Designing a minibinder against an Eikenella DUF551 domain-containing protein

The surface covered by the binder was a patch of β-strands and adjoining loops on a DUF551 domain-containing protein from Eikenella, with aromatic, aliphatic and acidic side chains lying close together. All structures and binding outcomes described here were computed, and none was measured.

Target sequence: MTPERIEQERESFEAWISNPAPPVPIDPCQKQKDGRYAYDHIEFAWRAWQARATQSEWISVEDRPPEKEGYYLTCAIGCAVRNCQFDGTYFSYQQYDEEEWEFVEVIWFPDYWLSIPLPPTTNPAA

Starting binder, 64 residues: NNVFAITKLNAIVISKDDEDYLLIEAVTYDEDGEPIVLKEVRVPKDTSKKEIYAIIKALNKMLR

Predicted complex (target, then binder):
Amino acid sequence: MTPERIEQERESFEAWISNPAPPVPIDPCQKQKDGRYAYDHIEFAWRAWQARATQSEWISVEDRPPEKEGYYLTCAIGCAVRNCQFDGTYFSYQQYDEEEWEFVEVIWFPDYWLSIPLPPTTNPAA
Amino acid sequence: NNVFAITKLNAIVISKDDEDYLLIEAVTYDEDGEPIVLKEVRVPKDTSKKEIYAIIKALNKMLR
């Protein structure tokens, strides 16, 4: 990961680890002089977070499309990330048509795709 | 600066036309995000998946 990407991931990690706020007045994101987190369990969680983020790099559709049907995150330059179904040939999503009051299927042509990360199994935060 | 060629944002939109037909539209988007329909094809709802995919492929080729 680039330094810029590492700091983006740190920002997301720190938001996640700080919510819900701890029951005592501690800063879980407090760091030592060398930049490591002060609490060992936070430092280990940060290392695991980075290892997982490194595995979740975007794949070019031109290089290789998904091998399996299923749902993927997709993007293109200038577009928001979309969760799309891949049917073996095309990516598609449902879009609500406010004029017709119904969903339509939109097949689009993203530049990149990503496997959806596994959900957290022990913390179903809302 | 981009790693790939700049292309139009394009999509194929499949919707119901009425109870018996599907509408398959080749769509591009303007700078405001409003859809512009470039071509549309109407087919019976019972059109095979193979034929629908052939239409999508032909429309996609037109959009390039």
């Amino acid at each position: 990961m680039t330094p810029e990407r590492i700091e983006q991931e740190r920002e997301s990690f720190e938001a996640w680890i700080s919510n819900p706020a701890p029951p005592v007045p501690i800063d879980p994101c407090q760091k030592q002089k060398d930049g490591r987190y002060a609490y060992d369990h936070i430092e280990f969680a940060w290392r695991a977070w980075q290892a997982r983020a490194t595995q979740s790099e975007w794949i070019s559709v031109e290089d290789r499309p998904p091998e399996k049907e299923g749902y993927y995150l997709t993007c293109a330059i200038g577009c928001a990330v979309r969760n799309c179904q891949f049917d073996g040939t095309y990516f598609s999503y449902q879009q609500y048509d406010e004029e017709e009051w119904e969903f339509v299927e939109v097949i689009w042509f993203p530049d990149y795709w990503l496997s959806i990360p596994l959900p957290p199994t022990t913390n179903p935060a809302a | 600066n981009n790693v790939f060629a700049i292309t139009k944002l394009n999509a194929i939109v499949i919707s119901k036309d009425d109870e018996d037909y599907l509408l398959i539209e080749a769509v591009t988007y303007d700078e405001d995000g409003e859809p512009i329909v470039l071509k549309e094809v109407r087919v019976p709802k019972d059109t095979s998946k193979k034929e629908i995919y052939a239409i999508i492929k032909a429309l996609n080729k037109m959009l390039r």

The model could not place this binder on the target with confidence. Each step made substitutions in the reference, meaning the best design so far, and was judged against it.

The first step, F4->R/I14->Y/Y53->K, underperformed in silico. It put positive charges in place of aromatic rings in a loop and the helix, and enlarged a side chain in the first strand. With neither design reliably placed, no contacts could explain the result.

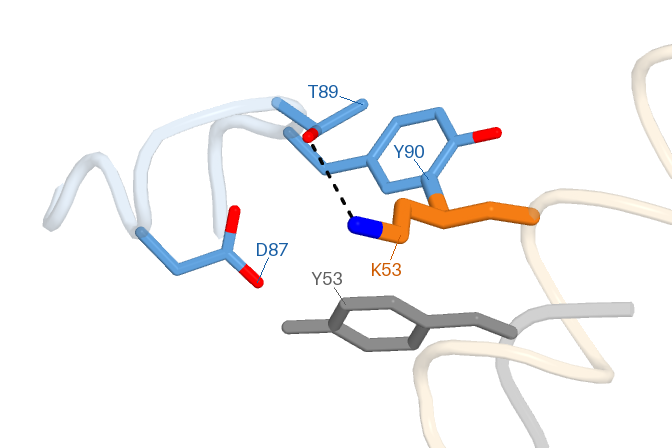
Y53->K beside target D87, T89 and Y90, with the old side chain gray, the new one orange and target residues blue, as in all the close-ups. Here and below, any dashes link polar atoms that lie close in one sampled model; a bond that most other predictions lack is treated as absent in the text.

F4->W/K16->E/N60->F was less likely to bind, by the model. Larger aromatic groups in the loop and helix, with a charge reversal in the first strand, left the binding mode unresolved.

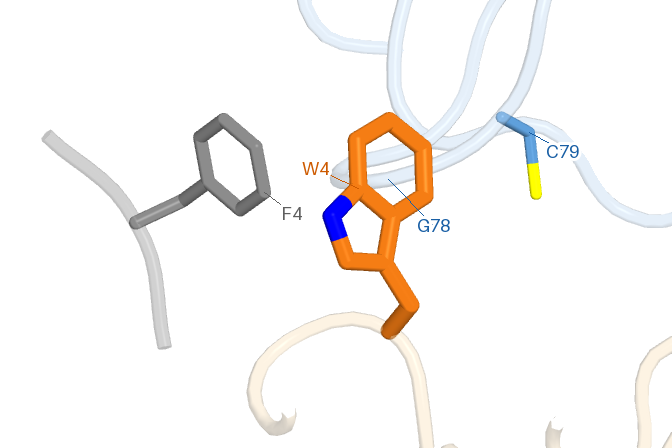
F4->W near target G78 and C79, with the old binder overlaid on the new pose.

With A11->L/I12->V/N60->R, binding was predicted to be weaker. Reshaping adjacent hydrophobic strand residues and adding a charge to the helix produced no dependable interface.

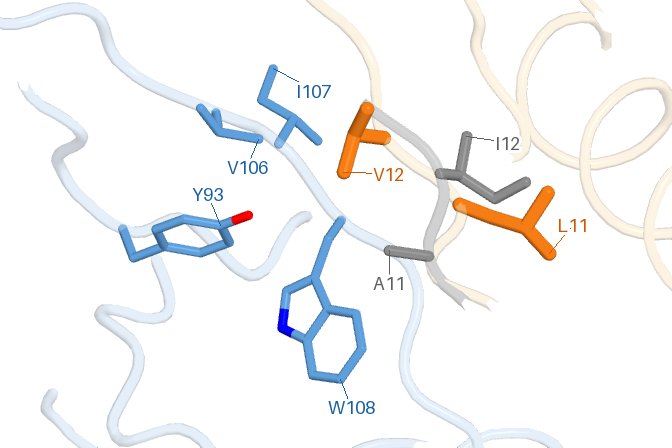
I12->V and A11->L with target Y93, V106, I107 and W108, the old binder overlaid on the new pose.

L9->Y/Y53->W also underperformed in silico. Both substitutions added aromatic bulk, one in the loop and one in the helix, but the binder's position remained uncertain.

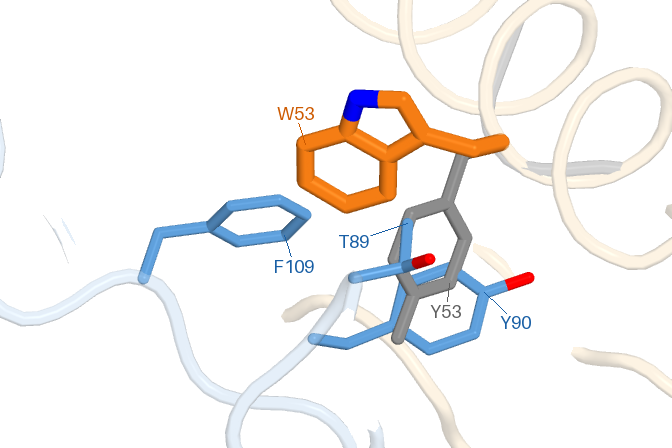
Y53->W with target T89, Y90 and F109, the old binder overlaid on the new pose.

The model rated F4->K/A11->F/V13->E less likely to bind. The first strand gained a ring and an acid, and the loop a lysine, again without trustworthy contacts to interpret.

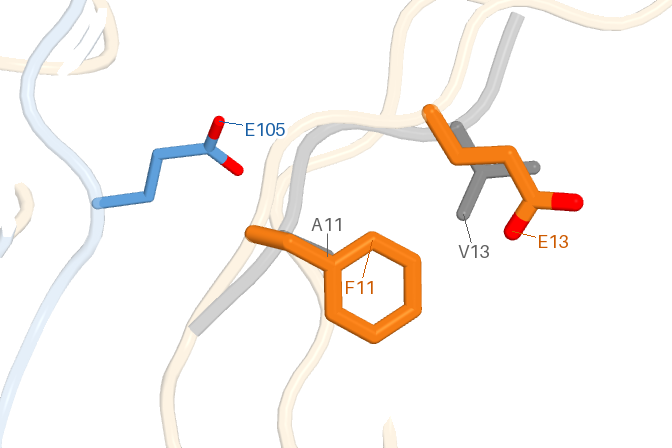
V13->E and A11->F near target E105, the old binder overlaid on the new pose.

I56->A/N60->G was predicted to bind more weakly. Both helix side chains were cut back, and glycine tends to destabilize helices, although the uncertain pose left the cause open.

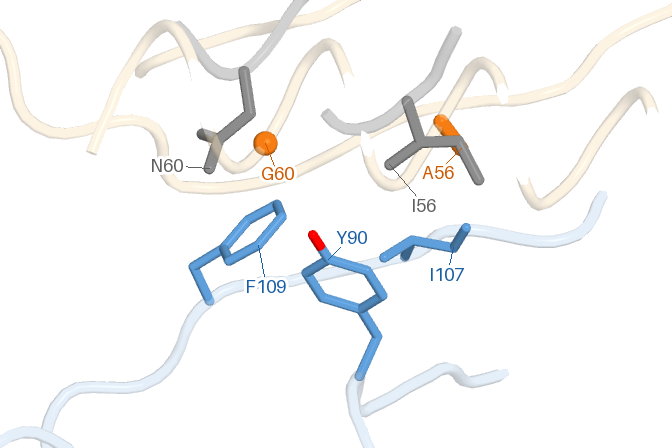
I56->A and N60->G with target Y90, I107 and F109.

L9->Q/I12->R/K57->L underperformed in silico. It made hydrophobic loop and strand positions polar and did the reverse in the helix. No reliable pose emerged, and the starting design remained the reference.

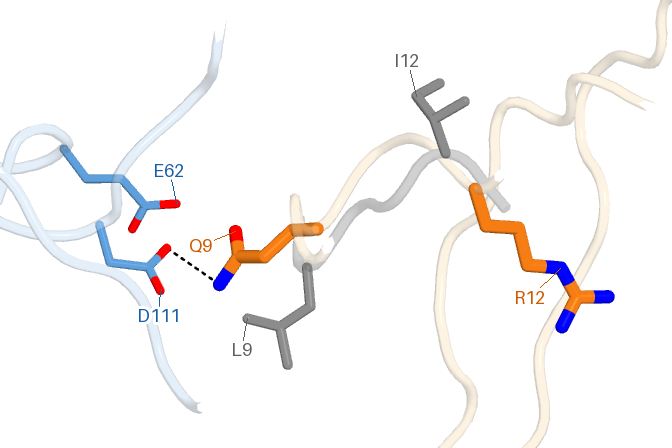
I12->R and L9->Q with target E62 and D111, the old binder overlaid on the new pose.

I12->V/N60->H was more likely to bind, by the model, and became the reference. The binder now had a defined position. Its V12 formed a backbone-to-backbone hydrogen bond with target I107, as paired β-strands do, and lay against target I107 and F109. From the helix, H60 also rested on F109, so strand and helix plausibly shared one hydrophobic patch. Neither substitution could be credited alone, and valine had not been enough when accompanied by A11->L/N60->R.

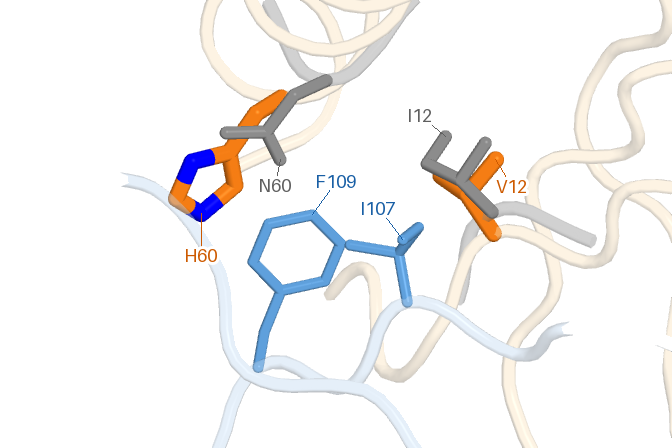
I12->V and N60->H with target I107 and F109.

L9->G/V12->D/K57->H was much less likely to bind, by the model, and the defined pose disappeared. In the reference, L9 and V12 had both touched target F109, and K57 had made a backbone hydrogen bond to target Y90. Glycine removed a hydrophobic side chain, while aspartate, a poor strand former, brought charge to a nonpolar patch. Either could have contributed, as could the helix substitution.

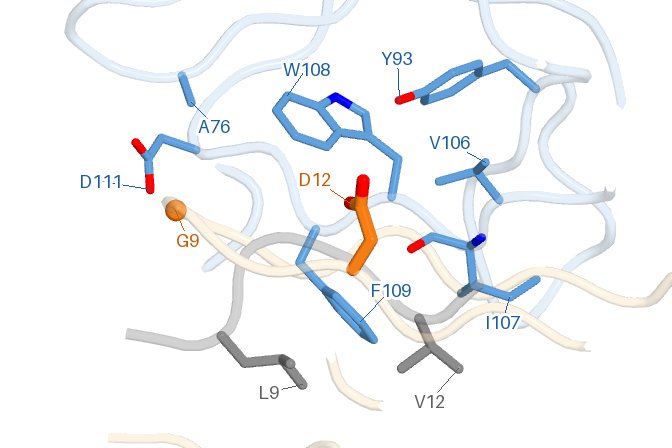
V12->D and L9->G with target A76, Y93, V106, I107, W108, F109 and D111, the variant overlaid on the earlier pose.

The modelled interface improved with A11->Q/S15->K/I24->L, which was carried forward. Binder A11 had only grazed target residues 106 to 109, whereas the longer glutamine lay along V106 and W108 and hydrogen-bonded to target Y93. K15 only brushed target D97 and V104, where serine had sat against V104, and position 24 stayed clear of the target. Contact with target I107 passed from the V12 side chain to I14. Glutamine was the likeliest source of the gain, though it was not tested alone.

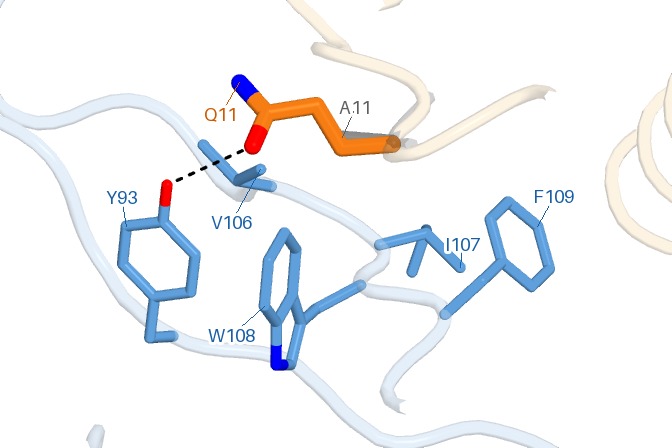
A11->Q with target Y93, V106, I107, W108 and F109.

K8->R/D32->N was predicted to bind more tightly and became the reference. The loop lysine had formed a salt bridge with target D111. Arginine kept it and added a hydrogen bond to the backbone of target F109, as its broad guanidinium group can serve several acceptors at once. Position 32 made no lasting contact before or after, which pointed to arginine without proving its role.

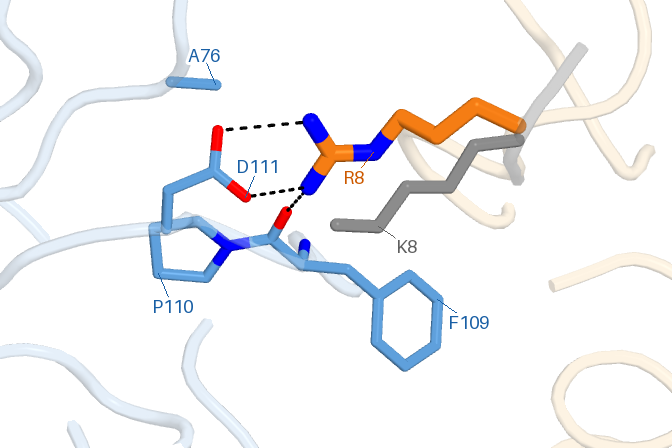
K8->R with target A76, F109, P110 and D111.

Y29->I/K57->R/M62->K outperformed the reference in silico and replaced it. In the binder's second strand, Y29 had only skimmed target C79, R82, Y93 and W108, while isoleucine settled against C79 and W108. A compact, branched side chain apparently fitted this nonpolar spot better. R57 preserved the backbone hydrogen bond to target Y90, and position 62 remained out of contact.

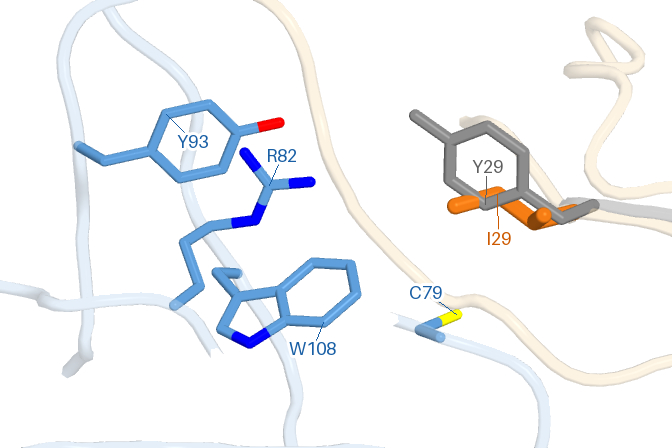
Y29->I with target C79, R82, Y93 and W108.

The modelled interface deteriorated sharply with R8->H/I56->L. Histidine, shorter and mostly uncharged, lost both the salt bridge to target D111 and the hydrogen bond to F109. L56 still lay against target Y90 and I107, as isoleucine had, but binder I29 came away from C79 and W108. The loss of the charged anchor was a likely cause, although leucine may also have shifted the fit.

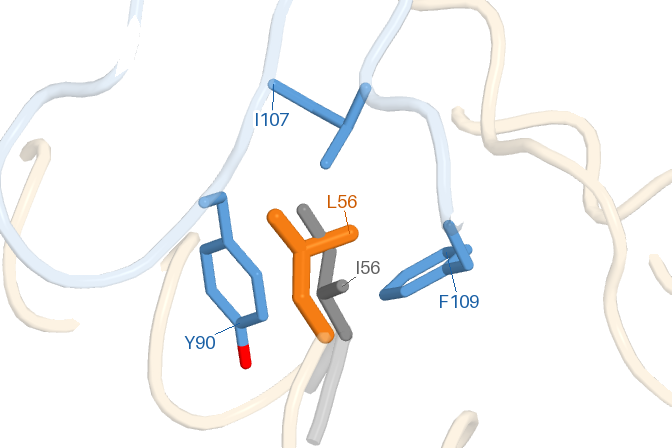
I56->L with target Y90, I107 and F109.

V12->I/V13->L was predicted to bind far more weakly. Locally little seemed amiss: I12 kept the backbone bond to target I107 and touched F109, L13 met target V106 as valine had, and binder N10 gained contact with W108. However, R8 lost its hydrogen bond to target F109, and I29 left C79 and W108. The extra bulk may have displaced the binder enough to spoil contacts elsewhere.

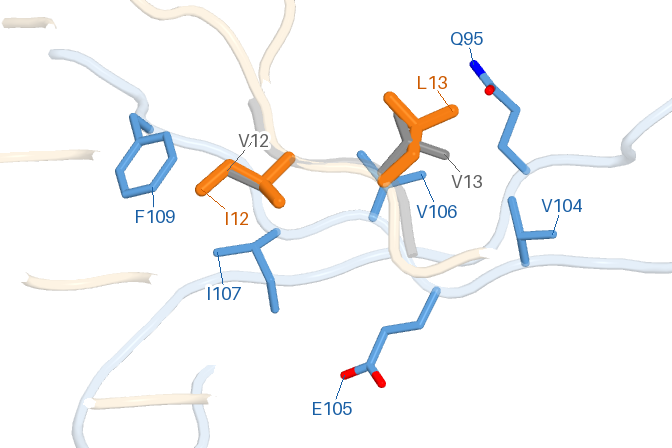
V12->I and V13->L with target Q95, V104, E105, V106, I107 and F109.

I29->V/Y53->R underperformed by a wide margin in silico. The shorter valine no longer held against target C79 and W108. In the helix, Y53 had hydrogen-bonded to target D87 and covered D87, T89 and Y90. Arginine formed a salt bridge with D87 and still touched Y90, but binder K49 lost its own bridge to D87, and R8 its bond to F109. The new charge pair thus seemed to replace an existing one while packing was lost.

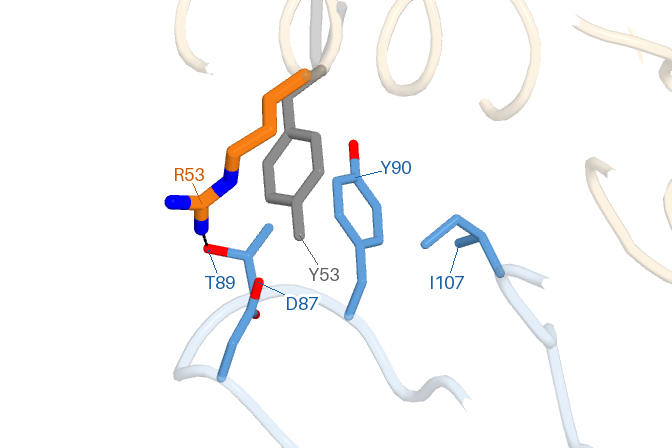
Y53->R with target D87, T89, Y90 and I107.

T7->A/V27->I left predicted binding essentially unchanged, and the reference was kept. Neither the loop position nor the second-strand position engaged the target with either side chain. Binder K15 moved against target V104, without evident benefit.

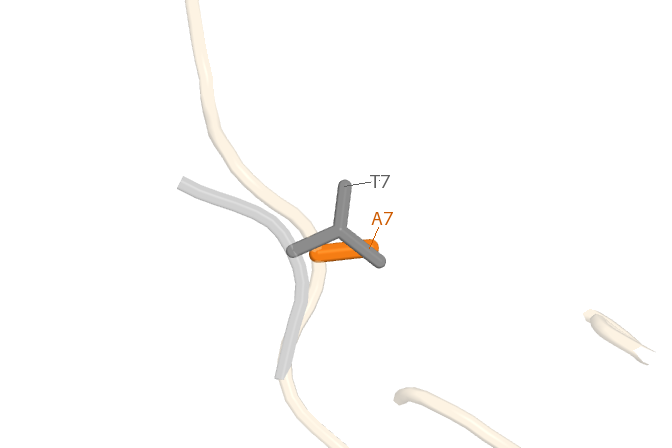
T7->A, with no target residue close enough to be drawn.

T47->S/L63->Y performed about as well as the reference in silico and was not adopted. These loop and helix positions made no sustained target contact before or after, which probably explained the tolerance.

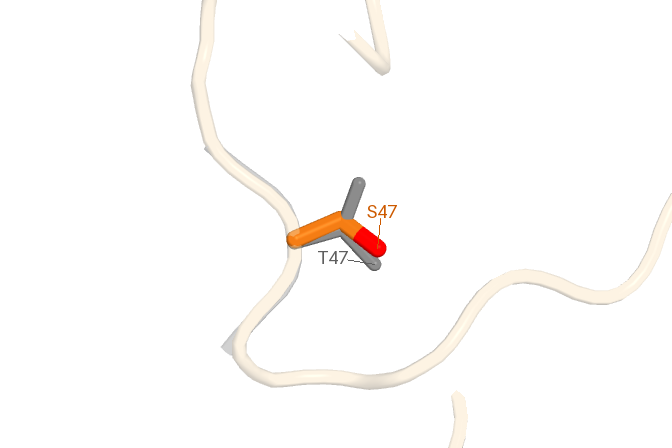
T47->S, with no target residue near enough to be shown.

L9->I/V12->E was far less likely to bind, by the model, and could no longer be placed reliably. In the reference, L9 rested on target F109 and V12 paired with the backbone of I107. Charge beside these nonpolar residues was probably unfavorable, but every variant charged at position 12 had also altered L9, so the effects could not be separated.

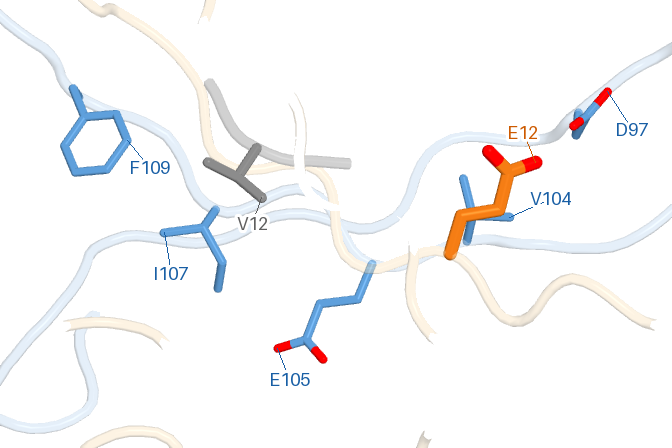
V12->E with target D97, V104, E105, I107 and F109, the variant overlaid on the earlier pose.

The best design was therefore the reference established by Y29->I/K57->R/M62->K, which also carried I12->V/N60->H, A11->Q/S15->K/I24->L and K8->R/D32->N. It had a confidently modelled interface and was predicted to be far more likely to bind than the start.

Final binder: NNVFAITRLNQVVIKKDDEDYLLLEAVTIDENGEPIVLKEVRVPKDTSKKEIYAIIRALHKKLR

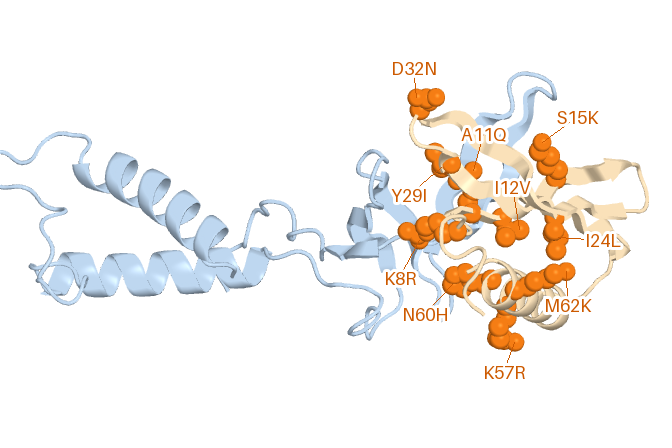
The final complex, with the target pale blue, the binder pale orange and side chains that differ from the start as orange spheres.

For this target, the predictions favored a paired strand, with the backbones of binder N10, V12 and I14 bonded to target F109, I107 and E105. They favored valines at 12 and 13, and hydrophobic L9 and I14 against target F109 and I107. A long polar side chain at 11 reached target Y93, arginine at 8 linked D111 and the F109 backbone, and isoleucine at 29 covered C79 and W108. On the helix, they favored K49 and aromatic Y53 at target D87, I56 against Y90 and I107, a backbone bond from position 57 to Y90, and histidine at 60 against F109.

Although these substitutions were never tested singly, the predictions argued against charge at 12, extra bulk at 12 and 13, shorter side chains at 8 or 29, and trading the ring at 53 for a charge.